The target is a Gemmatimonadota bacterium protein containing a thiol:disulfide interchange protein DsbD N-terminal domain: MRPANACAALALASAVSMLGVGGARFQSERWLLTRFAEHEVAVEIALERDQFGKAWLVGTYTPSRATFHLYGKDLPKSGIHGVARPTLLELVSSTSIRPAGPLVADQPTVDLHVAALESTFPVYPAGAVTLRLPVTLTARDSATAQLSVTYMACSDRTCLAPVIDKRIAVRIPVVAASAP

The starting design was a 75-residue minibinder: QADRWDEELARALSDIFAPAFDALGVDPRTIRVRQLGEGVYLVELPDHGVILVDRADPNDPDRAQRFLESLEDLR

Predicted structure:
Amino acid sequence: MRPANACAALALASAVSMLGVGGARFQSERWLLTRFAEHEVAVEIALERDQFGKAWLVGTYTPSRATFHLYGKDLPKSGIHGVARPTLLELVSSTSIRPAGPLVADQPTVDLHVAALESTFPVYPAGAVTLRLPVTLTARDSATAQLSVTYMACSDRTCLAPVIDKRIAVRIPVVAASAP
Amino acid sequence: QADRWDEELARALSDIFAPAFDALGVDPRTIRVRQLGEGVYLVELPDHGVILVDRADPNDPDRAQRFLESLEDLR
């Protein structure tokens, strides 16, 4: 039993500085840039910045139905046999942010074998997948960025219409764009 | 283009499943069918989606019903 839960938690409040030290583990800021849904995938794009000034564009892609899945970010853009599209978040242009590294997913893909196609597809497990694109914040003013998203939700037998290179203008907040 | 285009099968599917396609708002002239292998087809419905048809599947004795179920996934 932890002594911090009950009454001793307040006596250990003077040891709160120790929890404060543990609390320095990770602190980040998050700004929602846009949210939409298309072809039964909800998409949320945000800007995140950690306590060290590192920043990411963050896309969360959520299929609305549990029987549908999304495909790995490293799948070829044309898919396999023209089936599937990768899940992507891309920075097309901006005056206030620049790419700082490769796109990274929050989870690995699993292999889905489709016997009829004699092919194996890299899929994210059911549910949401979050992609992070490292960026450098360079502007002191509020500015716009052009983003692009790609995705396609499929079940075992049906793919919904793909979203390919959907261009999205977003506003980068002034606070997030500030650099020392 | 390496795609195999089968206009006869697209027309047949359009005729057979006309009420379902009408309910979806699919223009029958836009339906395309591509053969990927023996007995394996992709049915492309622009702006709606894609359906995999595997007529060689020995465990699916009701292929028409399975196609209707795939159409229902598209709403």

The site centred on target residues R157 to A161, whose backbone paired with the binder's third strand. Target V83, A116 and L117 offered the binder's sheet a nonpolar surface, with H81 nearby, while target R65, R157 and T158 met its second helix. All structures and outcomes here were computed, and remain plausible predictions untested by experiment.

## Trial 1: R34N + D73G

R34N + D73G scored far below the starting design. Binder R34, on the first strand, had hydrogen-bonded to the backbone of target H81. Binder D73, on the second helix, had formed a salt bridge with target R157 and hydrogen bonds with R65 and T158. The variant could not be placed reliably. Losing those side chains probably removed useful anchors, though their effects could not be separated.

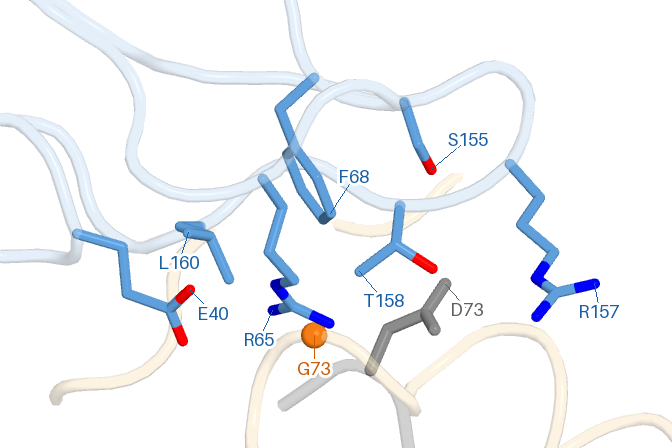
D73G laid onto the starting pose near target R65, R157 and T158, with the old side chain gray, the new one orange and target residues blue. The close-ups each come from a single predicted structure, whose polar contacts are dashed; the discussion ignores those that don't recur across predictions.

## Trial 2: I51L + E69V

I51L + E69V underperformed the starting design in silico. Binder I51, on the third strand, had only grazed target R157 and T158, whereas E69, on the second helix, had formed a salt bridge with R157. Valine cannot pair charges, but with no dependable pose for the variant, the cause stayed uncertain.

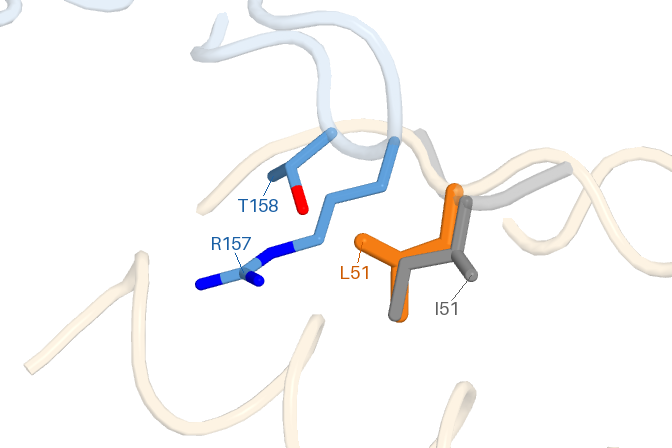
I51L beside target R157 and T158.

## Trial 3: H48R

With H48R, the modelled interaction got stronger, and this became the best design so far. On the binder's third strand, histidine had only brushed target C159, L160 and A161. Arginine made a backbone-to-backbone hydrogen bond with A161, suggesting that the benefit lay in longer strand pairing. The gain came despite the loss of binder E69's salt bridge to target R157.

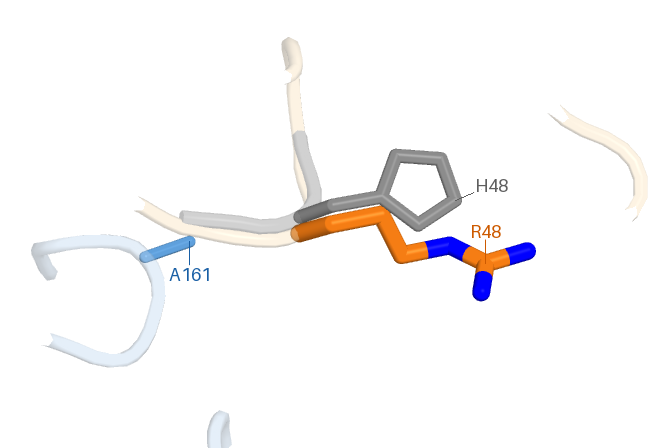
H48R beside target A161.

## Trial 4: V50S + S70D

V50S + S70D scored far above the H48R design, and both swaps were carried forward. On the second helix, binder S70 had made only faint contact with target T158. Aspartate packed against both R157 and T158 and formed a salt bridge with R157. On the third strand, serine kept valine's backbone hydrogen bond to target C159.

Elsewhere, binder L36 gained packing against target L117, while binder L42 and L74 lost theirs against target V83 and T158, respectively. The new charge pair is a plausible explanation, but neither swap was tested alone.

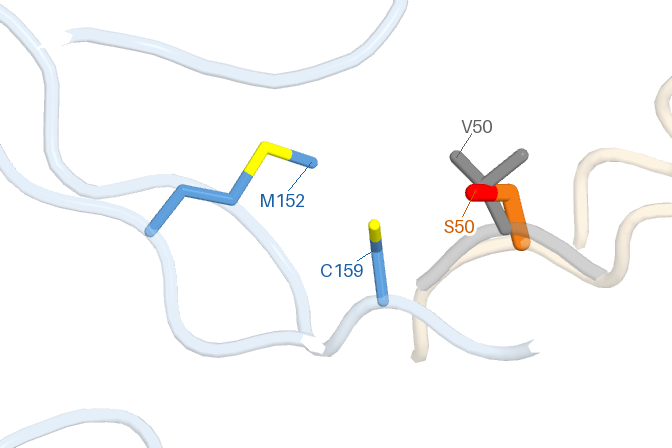
V50S beside target M152 and C159.

## Trial 5: V40W + R66Y

V40W + R66Y was computed to be strongly unfavorable relative to the best design so far. On the second strand, tryptophan still lay against target A116. On the second helix, tyrosine gave up arginine's contact with target R157. Binder L52, D54 and D70 lost packing against target L117, A116 and R157, respectively, although binder R34 and I51 gained contacts. One or both bulky rings may have shifted the binder's seating.

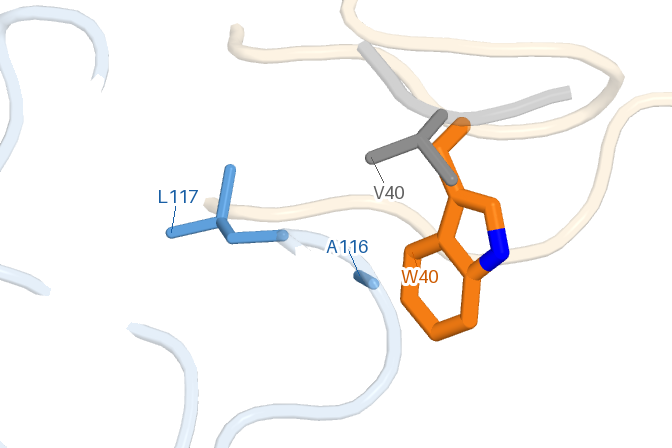
V40W beside target A116 and L117.

## Trial 6: G37L + L45V

G37L + L45V outperformed the best design so far in silico, and both swaps were kept. Binder G37, on the first strand, had made no lasting contact, whereas leucine reached target H81 and L117. Binder position 45, on the second strand, had no steady contact before or after. Added nonpolar packing probably helped, though an indirect contribution from L45V could not be excluded.

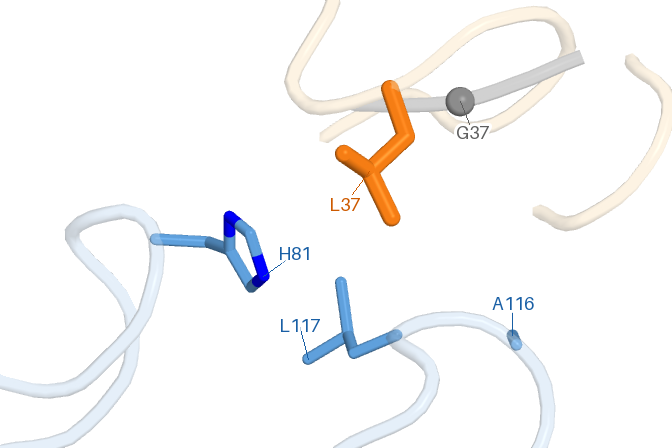
G37L beside target H81, A116 and L117.

## Trial 7: V40L + L52E

V40L + L52E made the modelled interaction much weaker than that of the best design so far. On the third strand, binder E52 kept the backbone hydrogen bond and packing with target R157, but lost leucine's contact with L117. Binder L40 touched target L117 as well as A116, and binder L36 reached target V83, while binder D54 left A116. A carboxylate beside nonpolar residues was probably costly, though V40L may have shared the blame.

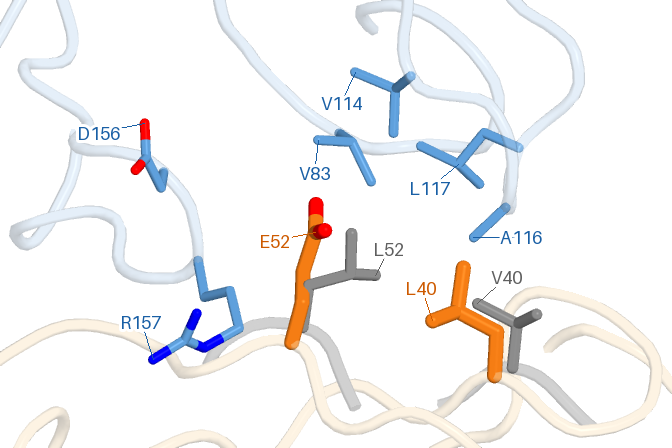
V40L + L52E beside target V83, A116, L117 and R157.

## Trial 8: L24N + R75Q

The L24N + R75Q variant was expected to be a weaker binder than the best design so far. Neither binder L24, in the first helix, nor the terminal R75 had steadily touched the target, and Q75 only skimmed target E40. Binder D73, however, lost its packing against target F68 and T158. The damage may have been indirect, through the fold or the end of the second helix.

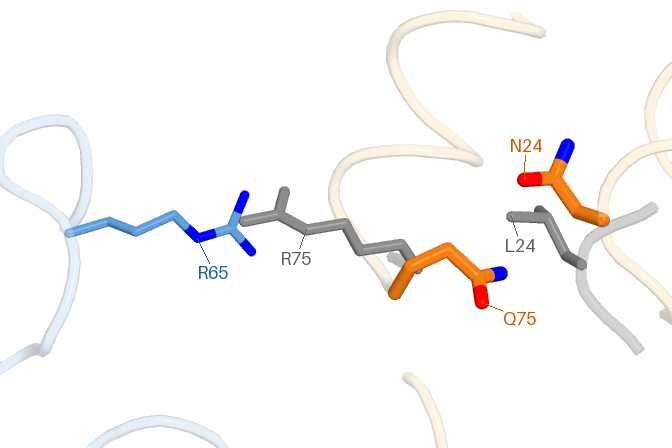
L24N + R75Q, shown with target R65.

## Trial 9: A64Q + D73E

A64Q + D73E scored about level with the best design so far and was not adopted. Binder position 64, on the second helix, made no steady contact in either form. Binder E73 retained hydrogen bonds to target R65, S155 and T158, but lacked aspartate's salt bridge with R65 and packing against F68 and T158. The retained bonds may have been what mattered most.

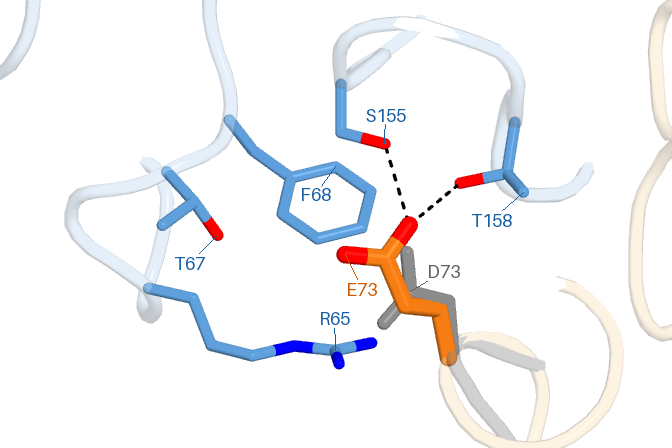
D73E among target R65, F68, S155 and T158.

## Trial 10: D47R + R75P

D47R + R75P scored below the best design so far. Binder loop position 47 stayed at the fringe, near target H39. Binder P75 gained packing against target L160, but binder D73 lost its own against target F68 and T158. This echoed trial 8, yet that packing had also vanished without penalty in trial 9, so the contacts did not fully explain the result.

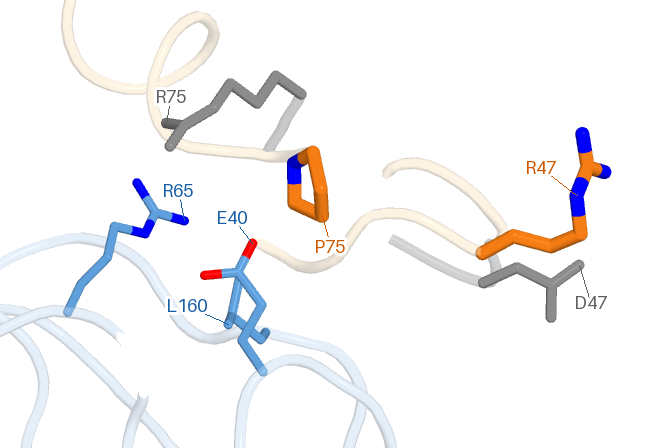
D47R + R75P, shown with target E40, R65 and L160.

## Trial 11: D73E

D73E alone was computed to be roughly neutral, and the best design so far kept aspartate. The longer acid preserved the hydrogen bonds to target R65, S155 and T158, along with packing against F68. The R65 salt bridge and T158 packing were again absent, suggesting that neither was essential.

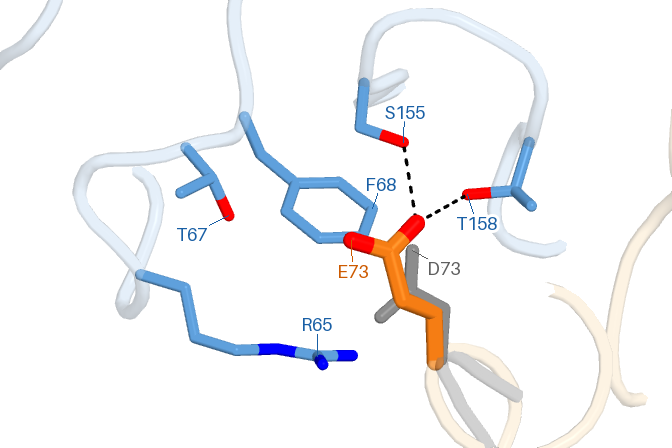
D73E alone among target R65, F68, S155 and T158.

## Trial 12: L36I

L36I left the modelled interaction essentially unchanged and was not carried forward. From the binder's first strand, both isomers rested against target L117. This nonpolar contact apparently tolerated either branching pattern.

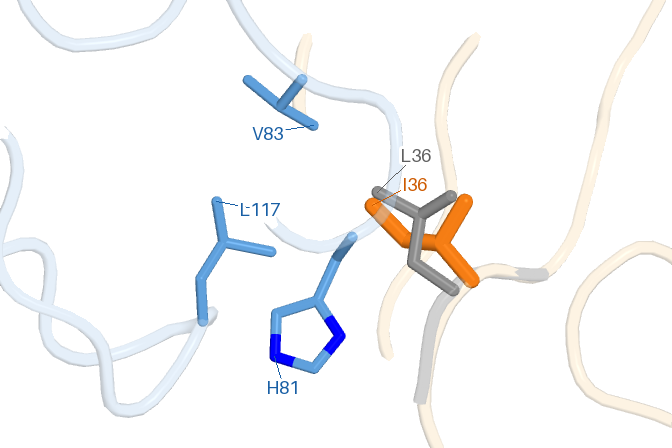
L36I beside target H81, V83 and L117.

## Trial 13: R66V

In silico, R66V roughly matched the best design so far, which stayed in place. Binder R66 had packed against target R157, bringing like charges together, while valine hardly reached it. Reduced repulsion may have offset lost packing. This tolerance cast more suspicion on V40W in trial 5, although R66Y was never tried alone.

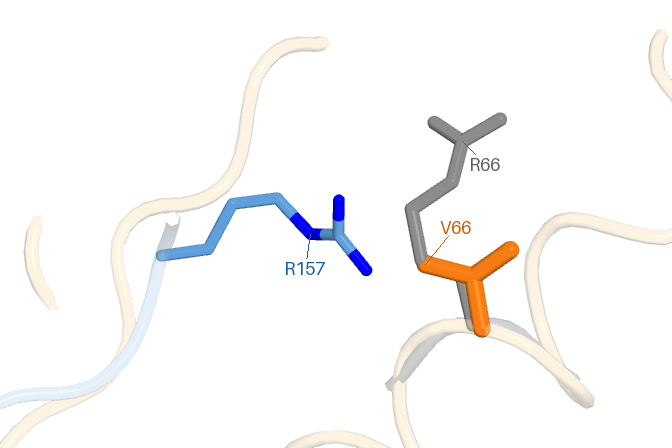
R66V beside target R157.

## Trial 14: L37N + L52Y

L37N + L52Y was expected to give a far weaker binder than the best design so far. Binder N37 lost leucine's packing against target H81 and L117 and merely grazed A116. Binder Y52 kept its contacts with target R157 but met V83 instead of L117, and binder I51 gained contact with target T158. Both swaps withdrew packing from L117, a likely cause that could not be assigned to either alone.

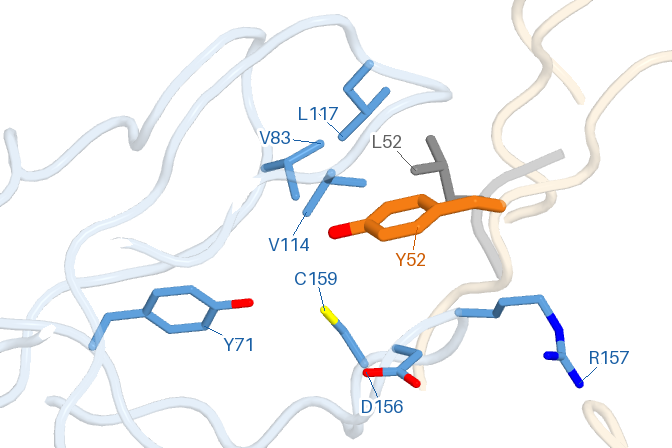
L52Y among target V83, V114, L117 and R157.

## Trial 15: D47L + R66L

D47L + R66L scored on a par with the best design so far and was not retained. Binder L47, like aspartate, only brushed target H39 and A161. Binder L66 kept the packing against target R157 without the like charge, so that repulsion was probably no major burden.

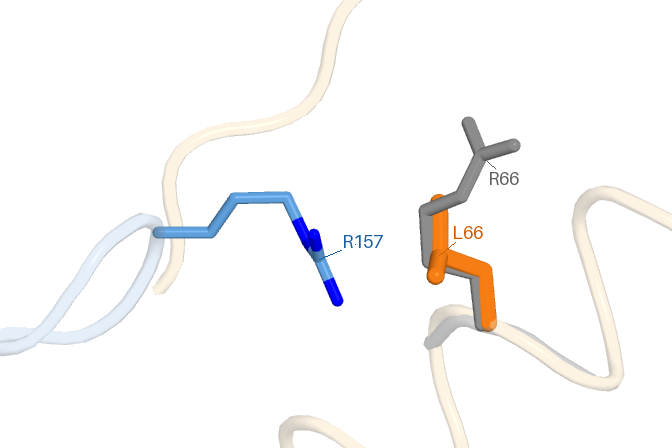
R66L beside target R157.

## The final design and what the target wants

The overall best came from trial 6, carried G37L + L45V + H48R + V50S + S70D, and scored far above the start, with a confidently predicted interface.

Its sequence: QADRWDEELARALSDIFAPAFDALGVDPRTIRVRQLLEGVYLVEVPDRGSILVDRADPNDPDRAQRFLEDLEDLR

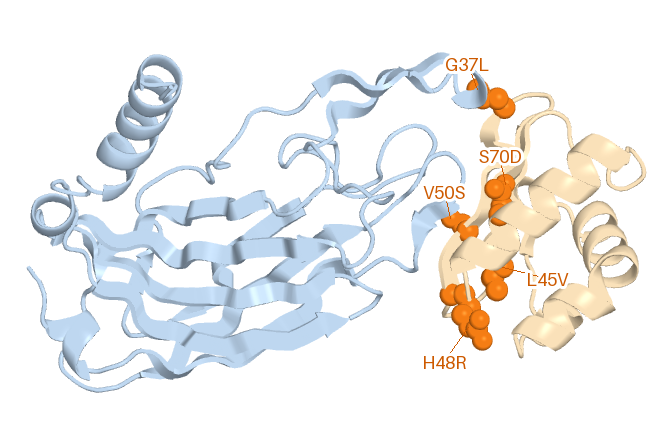
The final complex, with the target pale blue, the binder pale orange and side chains that differ from the start as orange spheres.

The predictions favored a strand whose positions 48, 50 and 52 paired with the backbone of target A161, C159 and R157. Arginine was preferred to histidine at 48, the only gain traced to a single swap. Both serine and valine supported the pairing at 50.

They also favored medium-sized aliphatic side chains around target H81, A116 and L117: leucine at binder positions 37 and 52, leucine or isoleucine at 36, and valine at 40. On the second helix, the favored pattern was acidic, with aspartate at 70 facing target R157, and either aspartate or glutamate at 73 hydrogen-bonding to target R65, S155 and T158. Binder position 66 accepted arginine, valine or leucine.

The changes to avoid were all seen in paired swaps, so each warning is tentative. The largest predicted losses accompanied glutamate or tyrosine at binder position 52, asparagine at 37, larger residues at 40, and R34N + D73G. Both variants that replaced binder R75 also scored lower, although that arginine made no steady contact with the target.